Nanobody design against a DeoR family transcriptional regulator from Thermaerobacter

The nanobody covers a patch of this Thermaerobacter DeoR family regulator where beta strands meet neighbouring helices and loops. The surface mixes glutamates and arginines with nonpolar side chains and exposed backbone. All structures and binding effects described here are computed predictions, not measurements.

Target sequence: MLAEERRRQVLQWLEEEGRVQVTEVARRLAVSPMTVRRDLERLEADGLLVRTHGGALPVGVTTPRELPYASKRARQVEAKRKIGRLAASLVRAGETVILDAGSTTLEIARHLPPRITLKVVTNDLLIARELADREGIDVYLTGGQVRQGVYSLQGPETEAYLRATHVDRAFLGADGVDAVYGLSTTNRQKAPVKQAMLAAAERTYVVADHSKLGRRAFARFAGIGEVGALICDDQARDACASQLAALEEAGLEVLLAT

Starting nanobody, numbered sequentially along the chain: QGQLVESGGGLVQPGGSLRLSCADAGDNFGVHSHAWYRQAPGKERELVARIYSTERTRYADFVKGRFTISRDNAKSTLYLQMNSLKPEDTAMYYCARRELYKRYRQSEYWGQGTRVTVSA

In silico complex, binder last:
């Protein structure tokens, strides 16, 4: 198992179980306790957990903060795969599609059918790279400024590109999805880009795993009524029942990926 | 965009039951929410029940446990089981599918309706 895969597994257990212990993780992964401690040190340094004497706990819950891309990608791996599969299944051959930057939207790119013909517009360097070798997919990478550590393009050039663009579907990430506050992101400079994506598309989707429901991040970019649907993992049915009901009551269609 | 075709309406005595069906020929049946609405003569169309793509259901207050909305995704069919019918339930019943458009274009796509008459 690669070290990155091991650390993703530790984060998944932390998310699922509410805590991890060094001795138990070492046993489950068949590695030394020292190896686990080094993994926890790295994950803590990345802001993904809080170490304790014998293990780790999740970081405290307040307003979500922006994490480095590698850290975001390690969270909720299976949920993002489910979301990616469902979102990719909604895309039709011959369409033009916007894929917003993010680890969840990267899973959409990874699940596009091998022979599909598409035009894809993205502001994400990793999505563009993922699709660049795909026959049948024309990739359009926006201009703009790269954000250090997150691999997304932003700024006036990105916004202008998107304002001059019209597409069939857009899939946007969000750091918070709240029935009252709306859709939000941790970085204010991302909000204008997301707003331009919404305006460019006939059909709009926000893609977010269940951990984002009921959260309010720093920068609001849309009201619940400004997107057509939320695509979320099916864990939300049990973990977020009241948040799902509130979103539906507010008029947002919710698609649960299985 | 396929058509919605309702069936199962008819004349029934108070206290009776009917099961309405709606065949939805549209794409991706299970990803849409579906609803039953009704409209009595001279009144506005009103929601009876909705089933969301999450399978959660919502009912109008006047239903009071008498009706059950359901669907069969394999048959692309929406159902309304109506029990303990009252004369006040007499109306044209419409099937609806919510369209997944951008925010301000999120609207209902309607069937032609099926008539339910509850009278002695």
């Amino acid at each position: 198992m690669l070290a990155e895969e091991r650390r993703r597994q530790v984060l998944q257990w932390l998310e699922e179980e509410g805590r991890v212990q060094v001795t138990e993780v070492a046993r489950r992964l068949a590695v030394s306790p020292m190896t686990v401690r080094r993994d926890l040190e790295r994950l803590e340094a990345d802001g993904l957990l809080v170490r304790t004497h014998g293990g780790a706990l999740p970081v405290g819950v307040t307003t979500p903060r922006e994490l480095p891309y590698a850290s975001k990608r390690a969270r909720q791996v299976e949920a993002k795969r489910k979301i990616g599969r469902l979102a990719a299944s909604l895309v039709r051959a011959g369409e033009t599609v916007i894929l917003d930057a993010g680890s969840t939207t990267l899973e959409i790119a990874r699940h596009l059918p091998p022979r599909i013909t598409l035009k894809v517009v993205t502001n994400d360097l990793l999505i563009a790279r993922e699709l660049a070798d795909r026959e049948g997919i024309d990739v359009y990478l926006t201009g703009g400024q790269v954000r250090q550590g997150v691999y997304s393009l932003q700024g006036p050039e990105t916004e202008a590109y998107l304002r001059a663009t019209h597409v069939d579907r857009a899939f946007l990430g969000a750091d918070g999805v709240d029935a009252v506050y709306g859709l939000s992101t941790t970085n204010r400079q991302k909000a204008p880009v997301k707003q331009a994506m919404l305006a460019a598309a006939e059909r709009t989707y926000v893609v977010a795993d269940h951990s984002k429901l009921g959260r309010r991040a720093f920068a609001r970019f849309a009201g619940i009524g400004e997107v057509g649907a939320l695509i979320c993992d099916d864990q939300a049915r049990d973990a977020c029942a009241s948040q799902l009901a509130a979103l539906e009551e507010a008029g947002l269609e919710v698609l649960l990926a299985t | 965009q396929g058509q919605l075709v309702e069936s199962g309406g008819g004349l029934v005595q108070p206290g009776g039951s009917l099961r309405l069906s709606c065949a939805d020929a549209g794409d991706n049946f299970g990803v849409h929410s579906h609803a039953w609405y009704r409209q009595a003569p001279g009144k506005e169309r009103e929601l009876v029940a909705r089933i969301y793509s999450t399978e959660r259901t919502r009912y109008a207050d006047f239903v009071k446990g008498r009706f059950t909305i359901s669907r069969d995704n394999a048959k692309s069919t929406l159902y309304l089981q109506m029990n303990s019918l009252k004369p006040e339930d007499t109306a044209m019943y419409y099937c609806a599918r919510r369209e997944l458009y951008k925010r301000y274009r999120q609207s209902e796509y309607w069937g032609q309706g099926t008539r339910v008459t509850v009278s002695a």

In the starting model, the binder's CDR1 pairs Asp27 with target Arg92, rests Val31 on target Leu255 and hydrogen bonds through Ser33 to target Glu253. CDR2 gathers around target Glu248, Glu249 and Val254, while CDR3 reaches from target Glu253 to Ala201, Glu202, Arg203 and Glu226. Each variant is made by editing the incumbent, the best binder design so far, and is compared with it.

1. By the model's reckoning, the R103G variant is about as good a binder as the incumbent. Binder Arg103 lies against target Glu226, whereas glycine forms a backbone-to-backbone hydrogen bond with target Val227. Either the long side chain adds little or the new bond offsets its loss. The starting design stays.

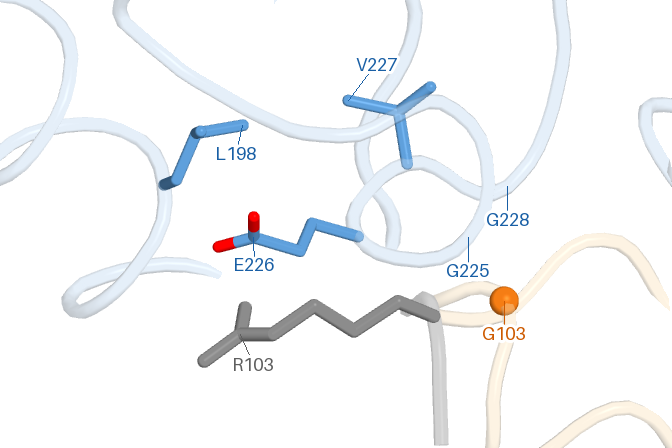
R103G near target Gly225, Glu226 and Val227, with the old side chain gray, the new one orange and target residues blue. These views use one predicted model apiece and draw its polar contacts as dashes; the discussion ignores those that don't recur across predictions.

2. Computed for S53D: much weaker binding to the target. Binder Ser53 hydrogen bonds to the backbone of target Val254, in a strand, but the aspartate variant cannot be placed reliably. A plausible reason is that aspartate lacks serine's hydroxyl donor and brings negative charge toward target Glu248 and Glu253. The edit is dropped.

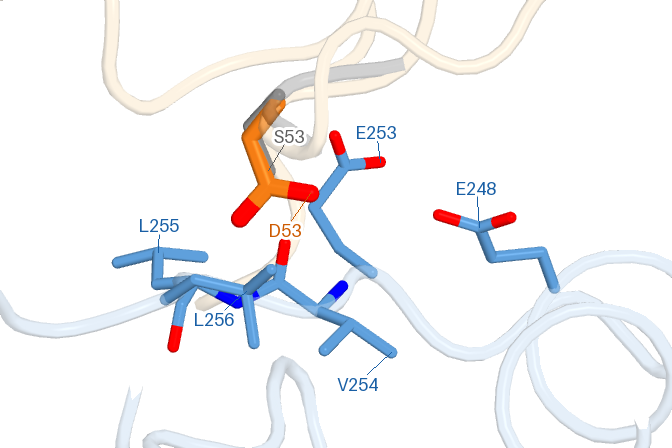
S53D laid onto the earlier design's pose, beside target Glu248, Glu253 and Val254.

3. With L100I, the binder likely ranks far above the incumbent. Binder Leu100 leans only on target Glu253. Isoleucine keeps that contact, adds target Tyr205, Gly228 and Ala229, and bonds through its backbone to target Arg203. Since the residues are isomers, shape is the probable cause, with branching near the backbone fitting these strands better. Elsewhere, binder Asn28 bonds to target Ser89, binder Glu99 pairs with target Arg203, and binder Thr54 trades target Val254 for Leu244. L100I is carried forward.

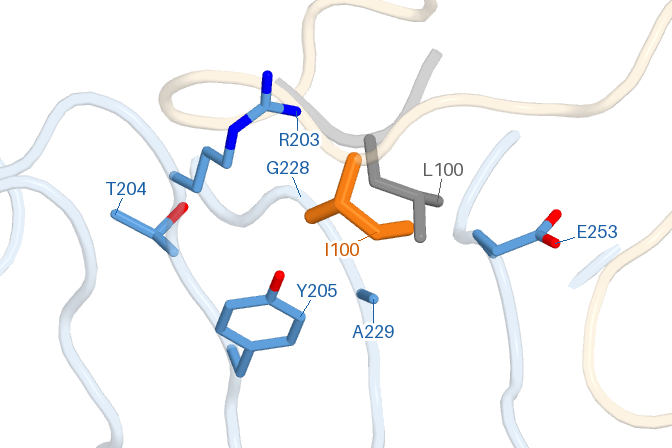
L100I among target Arg203, Tyr205, Gly228, Ala229 and Glu253.

4. Binding is modelled for Y52R, S53M and R103A, which together hurt it greatly. In the incumbent, Tyr52 lies against target Glu248, Ser53 bonds to the target Val254 backbone, and Arg103 meets target Glu226. The variant has no dependable placement. Because Arg103 was dispensable earlier, suspicion falls on the CDR2 edits, though neither is isolated. None is kept.

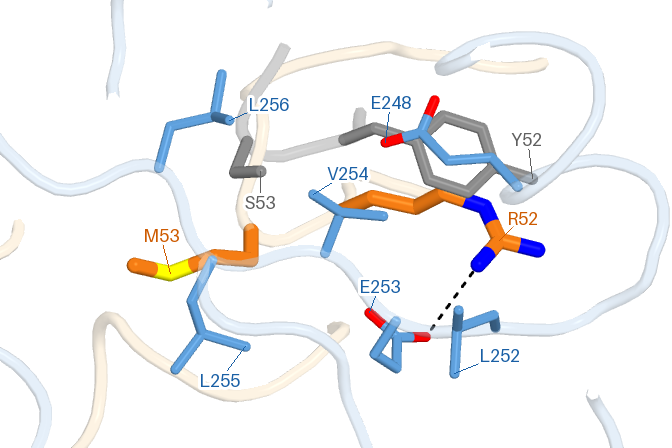
S53M and Y52R near target Glu248, Glu253, Val254 and Leu256.

5. In the variant with H34M, R56S and R103G, predicted recognition of the target is better. Binder Arg56 had touched target Ala245 and formed salt bridges with Glu248 and Glu249; serine simply hydrogen bonds to Glu248. Binder Gly103 skims target Thr204 and the Gly225 to Gly228 stretch, and position 34 makes no lasting contact before or after. Binder His32 settles onto target Leu255, while Lys102 stops leaning on target Glu202. No single edit can be credited, and all three are carried forward.

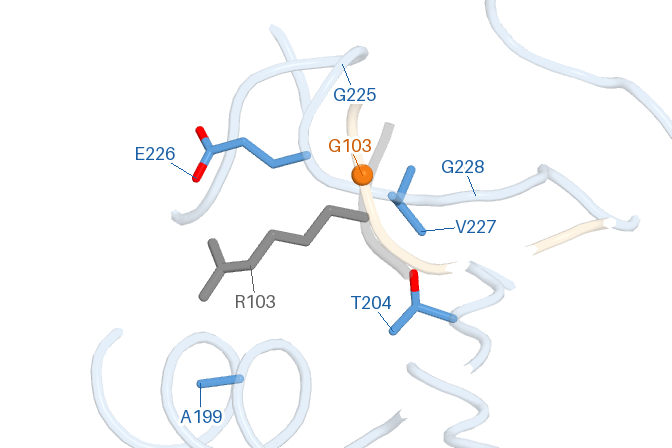
R103G beside target Thr204 and Gly225 through Gly228.

6. The model reckons the variant with T54P, S56D and G103I a far weaker binder than the incumbent. Binder Thr54 and Ser56 both hydrogen bond to target Glu248, and Thr54 also nestles against target Leu244 and Leu256. No trustworthy pose emerges after the edits. Proline and aspartate remove the hydroxyls, aspartate may repel the glutamate, and isoleucine adds bulk where Gly103 only skimmed the target. Any of these could contribute, and the incumbent stays.

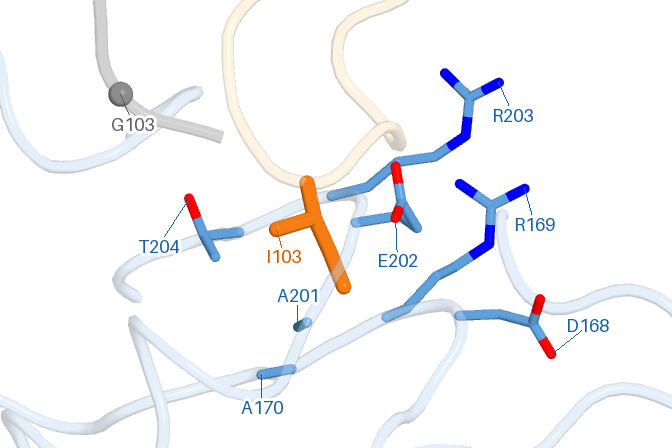
G103I laid onto the earlier design's pose, with target Asp168 through Ala170 and Ala201 through Thr204.

7. Computed for S33T: far weaker binding. Like serine, binder Thr33 bonds to target Glu253 through backbone and side chain, so the differences lie elsewhere. Binder His32 leaves target Leu255, Glu99 loses target Arg203, and Ser53 shifts its bond from the target Leu256 backbone to that of Val254. Binder Thr54 and Gln106 gain bonds to target Arg237 and Gly228, respectively. The extra methyl group may nudge the whole interface into a poorer fit. Serine is retained.

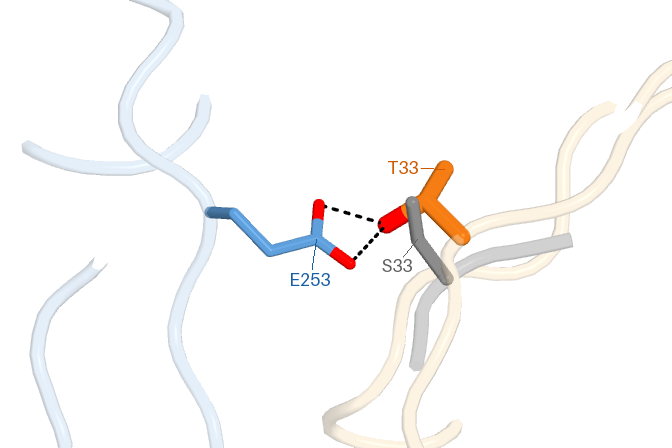
S33T beside target Glu253.

8. With V31M, Y52K and R58N, the binder likely ranks far below the incumbent. Binder Val31 sits against target Leu86 and Leu255, and Tyr52 against target Glu248, while Arg58 has no persistent partner in this incumbent. Methionine may crowd the leucines, and lysine lacks tyrosine's flat ring, but the variant's pose is too uncertain to assign a cause. The edits are discarded.

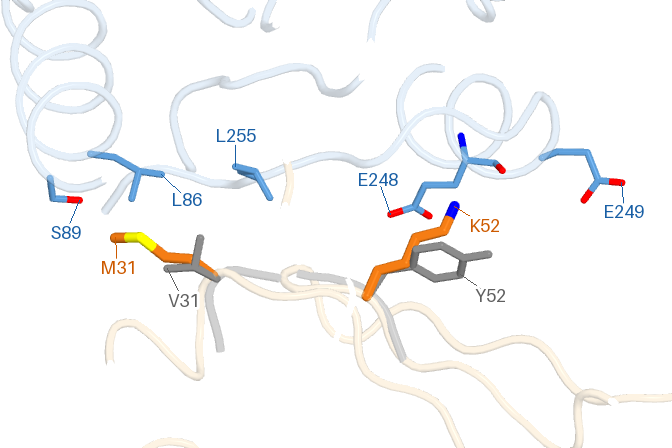
V31M and Y52K laid onto the earlier design's pose, near target Leu86, Glu248 and Leu255.

9. Binding is evaluated for S53R, K102S and Q106A, which are predicted to hurt it severely. Binder Ser53 bonds to the target Leu256 backbone, Lys102 reaches the backbone of target Ala199 and Ala201, and Gln106 grazes target Gly251. The variant finds no convincing position. Arginine may be too large at 53 and serine too short at 102, although the effects cannot be separated. The incumbent stands.

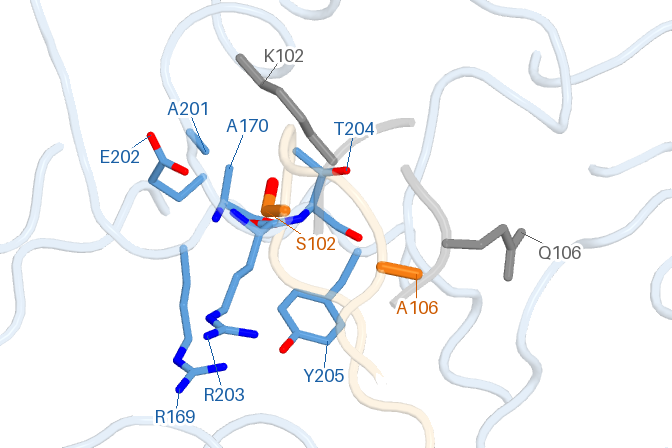
K102S and Q106A laid onto the earlier design's pose, with target Arg169, Ala170 and Ala201 through Tyr205.

10. In the R105Y variant, modelled recognition of the target is much poorer. Binder Arg105 only brushes target Glu202, and tyrosine makes no sustained contact, so the contacts do not explain a loss this large. Longer-range attraction or loop shape might be involved. Arginine stays.

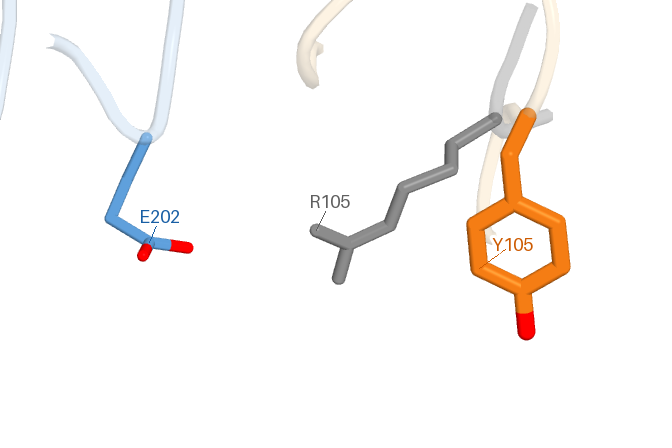
R105Y near target Glu202.

11. By the model's reckoning, the K102V variant is a much weaker binder than the incumbent. Binder Lys102 donates hydrogen bonds to the backbone of target Ala199 and Ala201, where a helix gives way to a loop, and its own backbone pairs with that of target Glu202. The valine variant cannot be docked with confidence. A short, nonpolar side chain presumably has no way to replace lysine's amino group at those carbonyls. The edit is dropped.

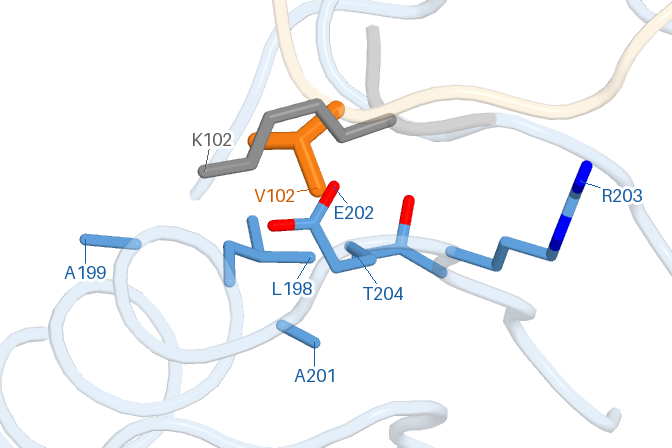
K102V near target Ala199, Ala201 and Glu202.

12. Computed for G103Y: weaker binding to the target. In place of glycine's light touch, binder Tyr103 rests on target Glu226. The backbone of binder Lys102 gains a bond to target Thr204, and binder Tyr104 meets target Gly251, but these gains do not explain the decline. Arginine was tolerated here in the starting design, so the rigid ring or the changed surroundings may matter more than size alone. Glycine remains.

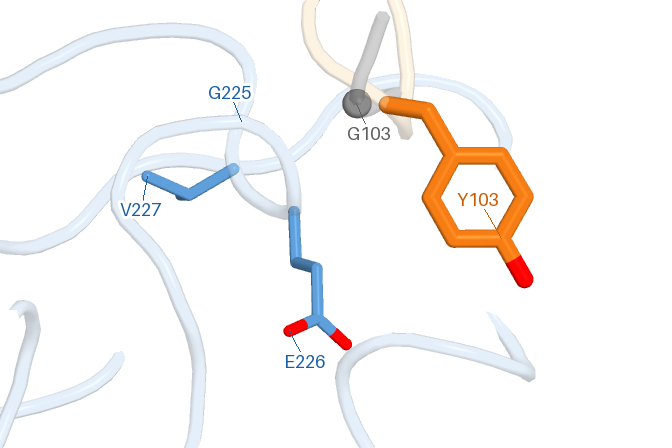
G103Y beside target Gly225, Glu226 and Val227.

13. With H32N, Y101G and Y104P, the binder is expected to rank below the incumbent. Binder position 32 loses target Leu255, and position 101 exchanges contact with target Arg203 for backbone pairing with Thr204. Binder Pro104 still touches target Gly225 but loses the backbone bond to it, consistent with proline's lack of an amide hydrogen. Among other shifts, binder Val31 leaves target Leu86, and binder Lys102 approaches the like charge of target Arg203. The loss cannot be traced to one edit, and none is kept.

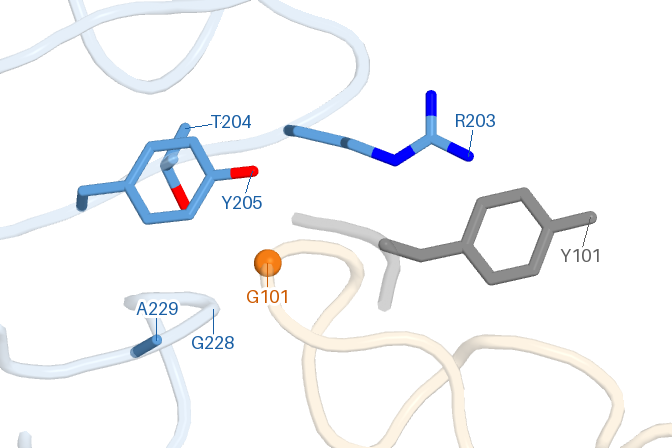
Y101G with the old binder laid onto the new pose, near target Arg203, Thr204 and Tyr205.

14. Binding is computed for K102M, which hurts it greatly. Binder Met102 preserves backbone pairing with target Glu202 but loses the bonds to target Ala199 and Ala201, and binder Ile100 loses contact with target Leu255. Methionine has much of lysine's reach without its amino group. Together with K102V, this suggests that the charged, hydrogen-bonding tip is what matters. Lysine is retained.

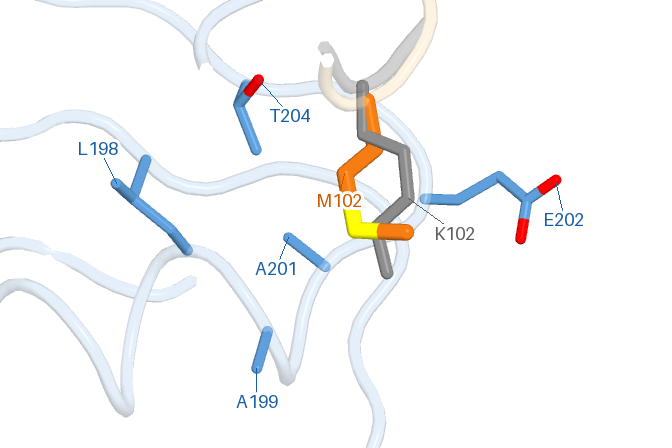
K102M near target Ala199, Ala201 and Glu202.

15. In the variant with S56G, I100G and G103R, predicted recognition is far poorer. Binder position 56 loses its bond to target Glu248. Binder Gly100 pairs with the target Thr204 backbone but gives up isoleucine's broad packing, while Arg103 reaches target Gly225 and Ala250. Binder Lys102 also loses its bonds to target Ala199 and Glu202. Removing isoleucine is a likely contributor, given L100I, but is not isolated here. The incumbent stays.

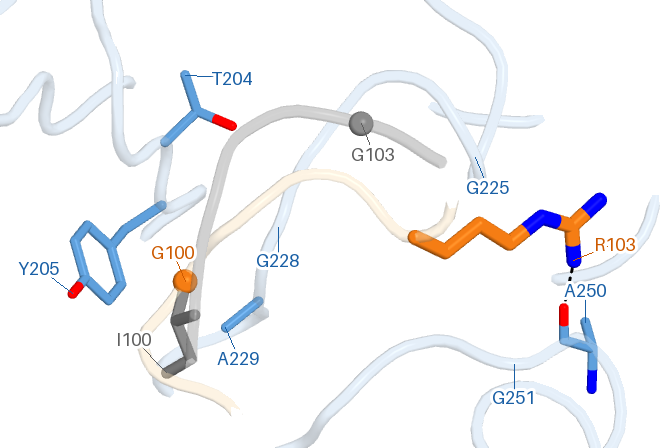
I100G and G103R among target Thr204, Tyr205, Gly225 and Ala250.

16. The model reckons the Q106N variant a stronger binder than the incumbent. Binder Gln106 merely grazes target Gly251, whereas asparagine hydrogen bonds to the target Gly228 backbone. Binder Tyr101 gains bonds to target Arg203 and Thr204, although Lys102 loses its backbone pairing with target Glu202. The same amide on a shorter stem apparently lets CDR3 sit more favorably. Q106N is carried forward.

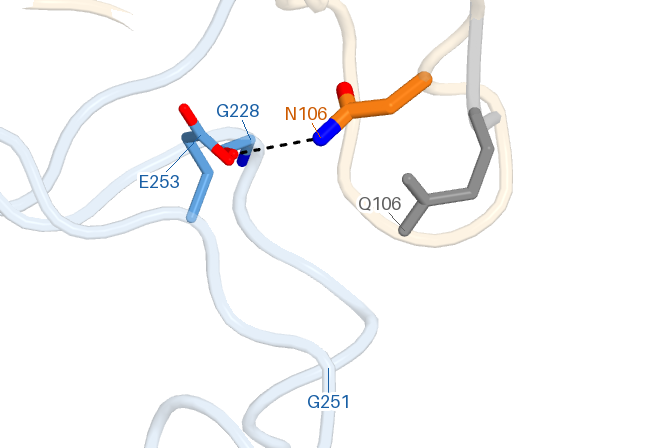
Q106N near target Gly228, Gly251 and Glu253.

17. Computed for H32Y: essentially unaltered binding. In this incumbent, binder His32 lightly contacts target Leu90, Glu253 and Leu255. Tyrosine lies more firmly on Leu255, which binder Ser53 now also meets, but the added packing seems to bring little net benefit. Histidine stays.

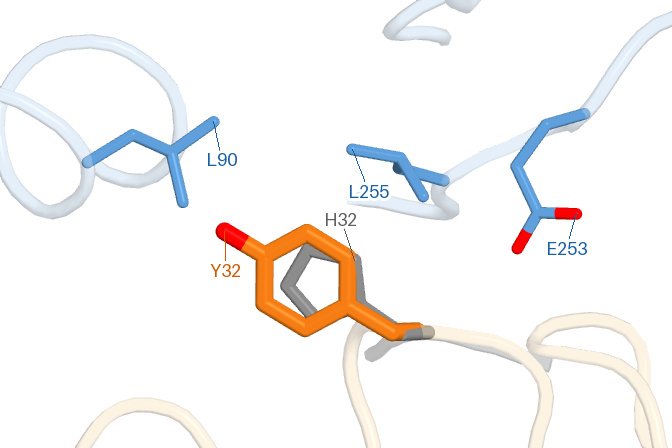
H32Y near target Leu90, Glu253 and Leu255.

The best design overall is variant 16, which carries H34M, R56S, L100I, R103G and Q106N and is predicted to bind far better than the start, with a confidently modelled interface.

Final sequence: QGQLVESGGGLVQPGGSLRLSCADAGDNFGVHSMAWYRQAPGKERELVARIYSTESTRYADFVKGRFTISRDNAKSTLYLQMNSLKPEDTAMYYCARREIYKGYRNSEYWGQGTRVTVSA

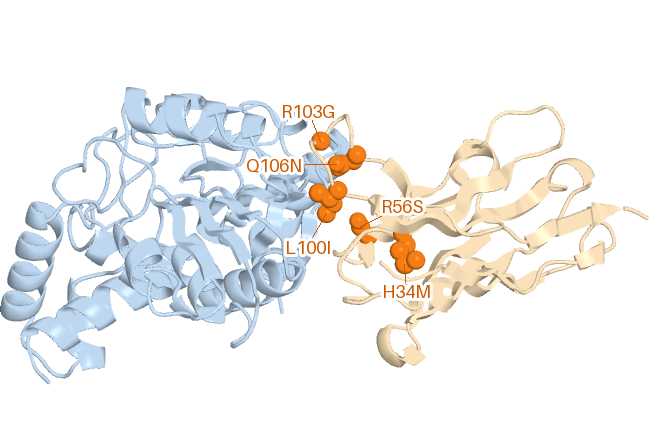
The final complex, with the target pale blue, the binder pale orange and side chains that differ from the start as orange spheres.

The predictions favor a CDR3 that combines a close nonpolar fit with hydrogen bonds to target backbone. The clearest preferences in the binder are beta-branched Ile100 against target Tyr205, Gly228 and Ala229; the amino group of Lys102 at target Ala199 and Ala201; and the short amide of Asn106 at target Gly228. Glycine suffices at binder position 103, and arginine is preferred to tyrosine at 105 for reasons the contacts leave open.

Along the acidic part of the site, the predictions favor small hydroxyl side chains on the binder: Ser33 at target Glu253, Ser53 at the strand backbone and, on the weaker evidence of combined edits, Thr54 and Ser56 at target Glu248. Binder Asp27, Arg58, Arg98 and Glu99 form modelled salt bridges with target Arg92, Glu249, Glu253 and Arg203, respectively, though none is tested alone. The changes to avoid in the binder, by these predictions, are an added methyl at 33, an acid at 53, a nonpolar residue at 102 and tyrosine at 103 or 105.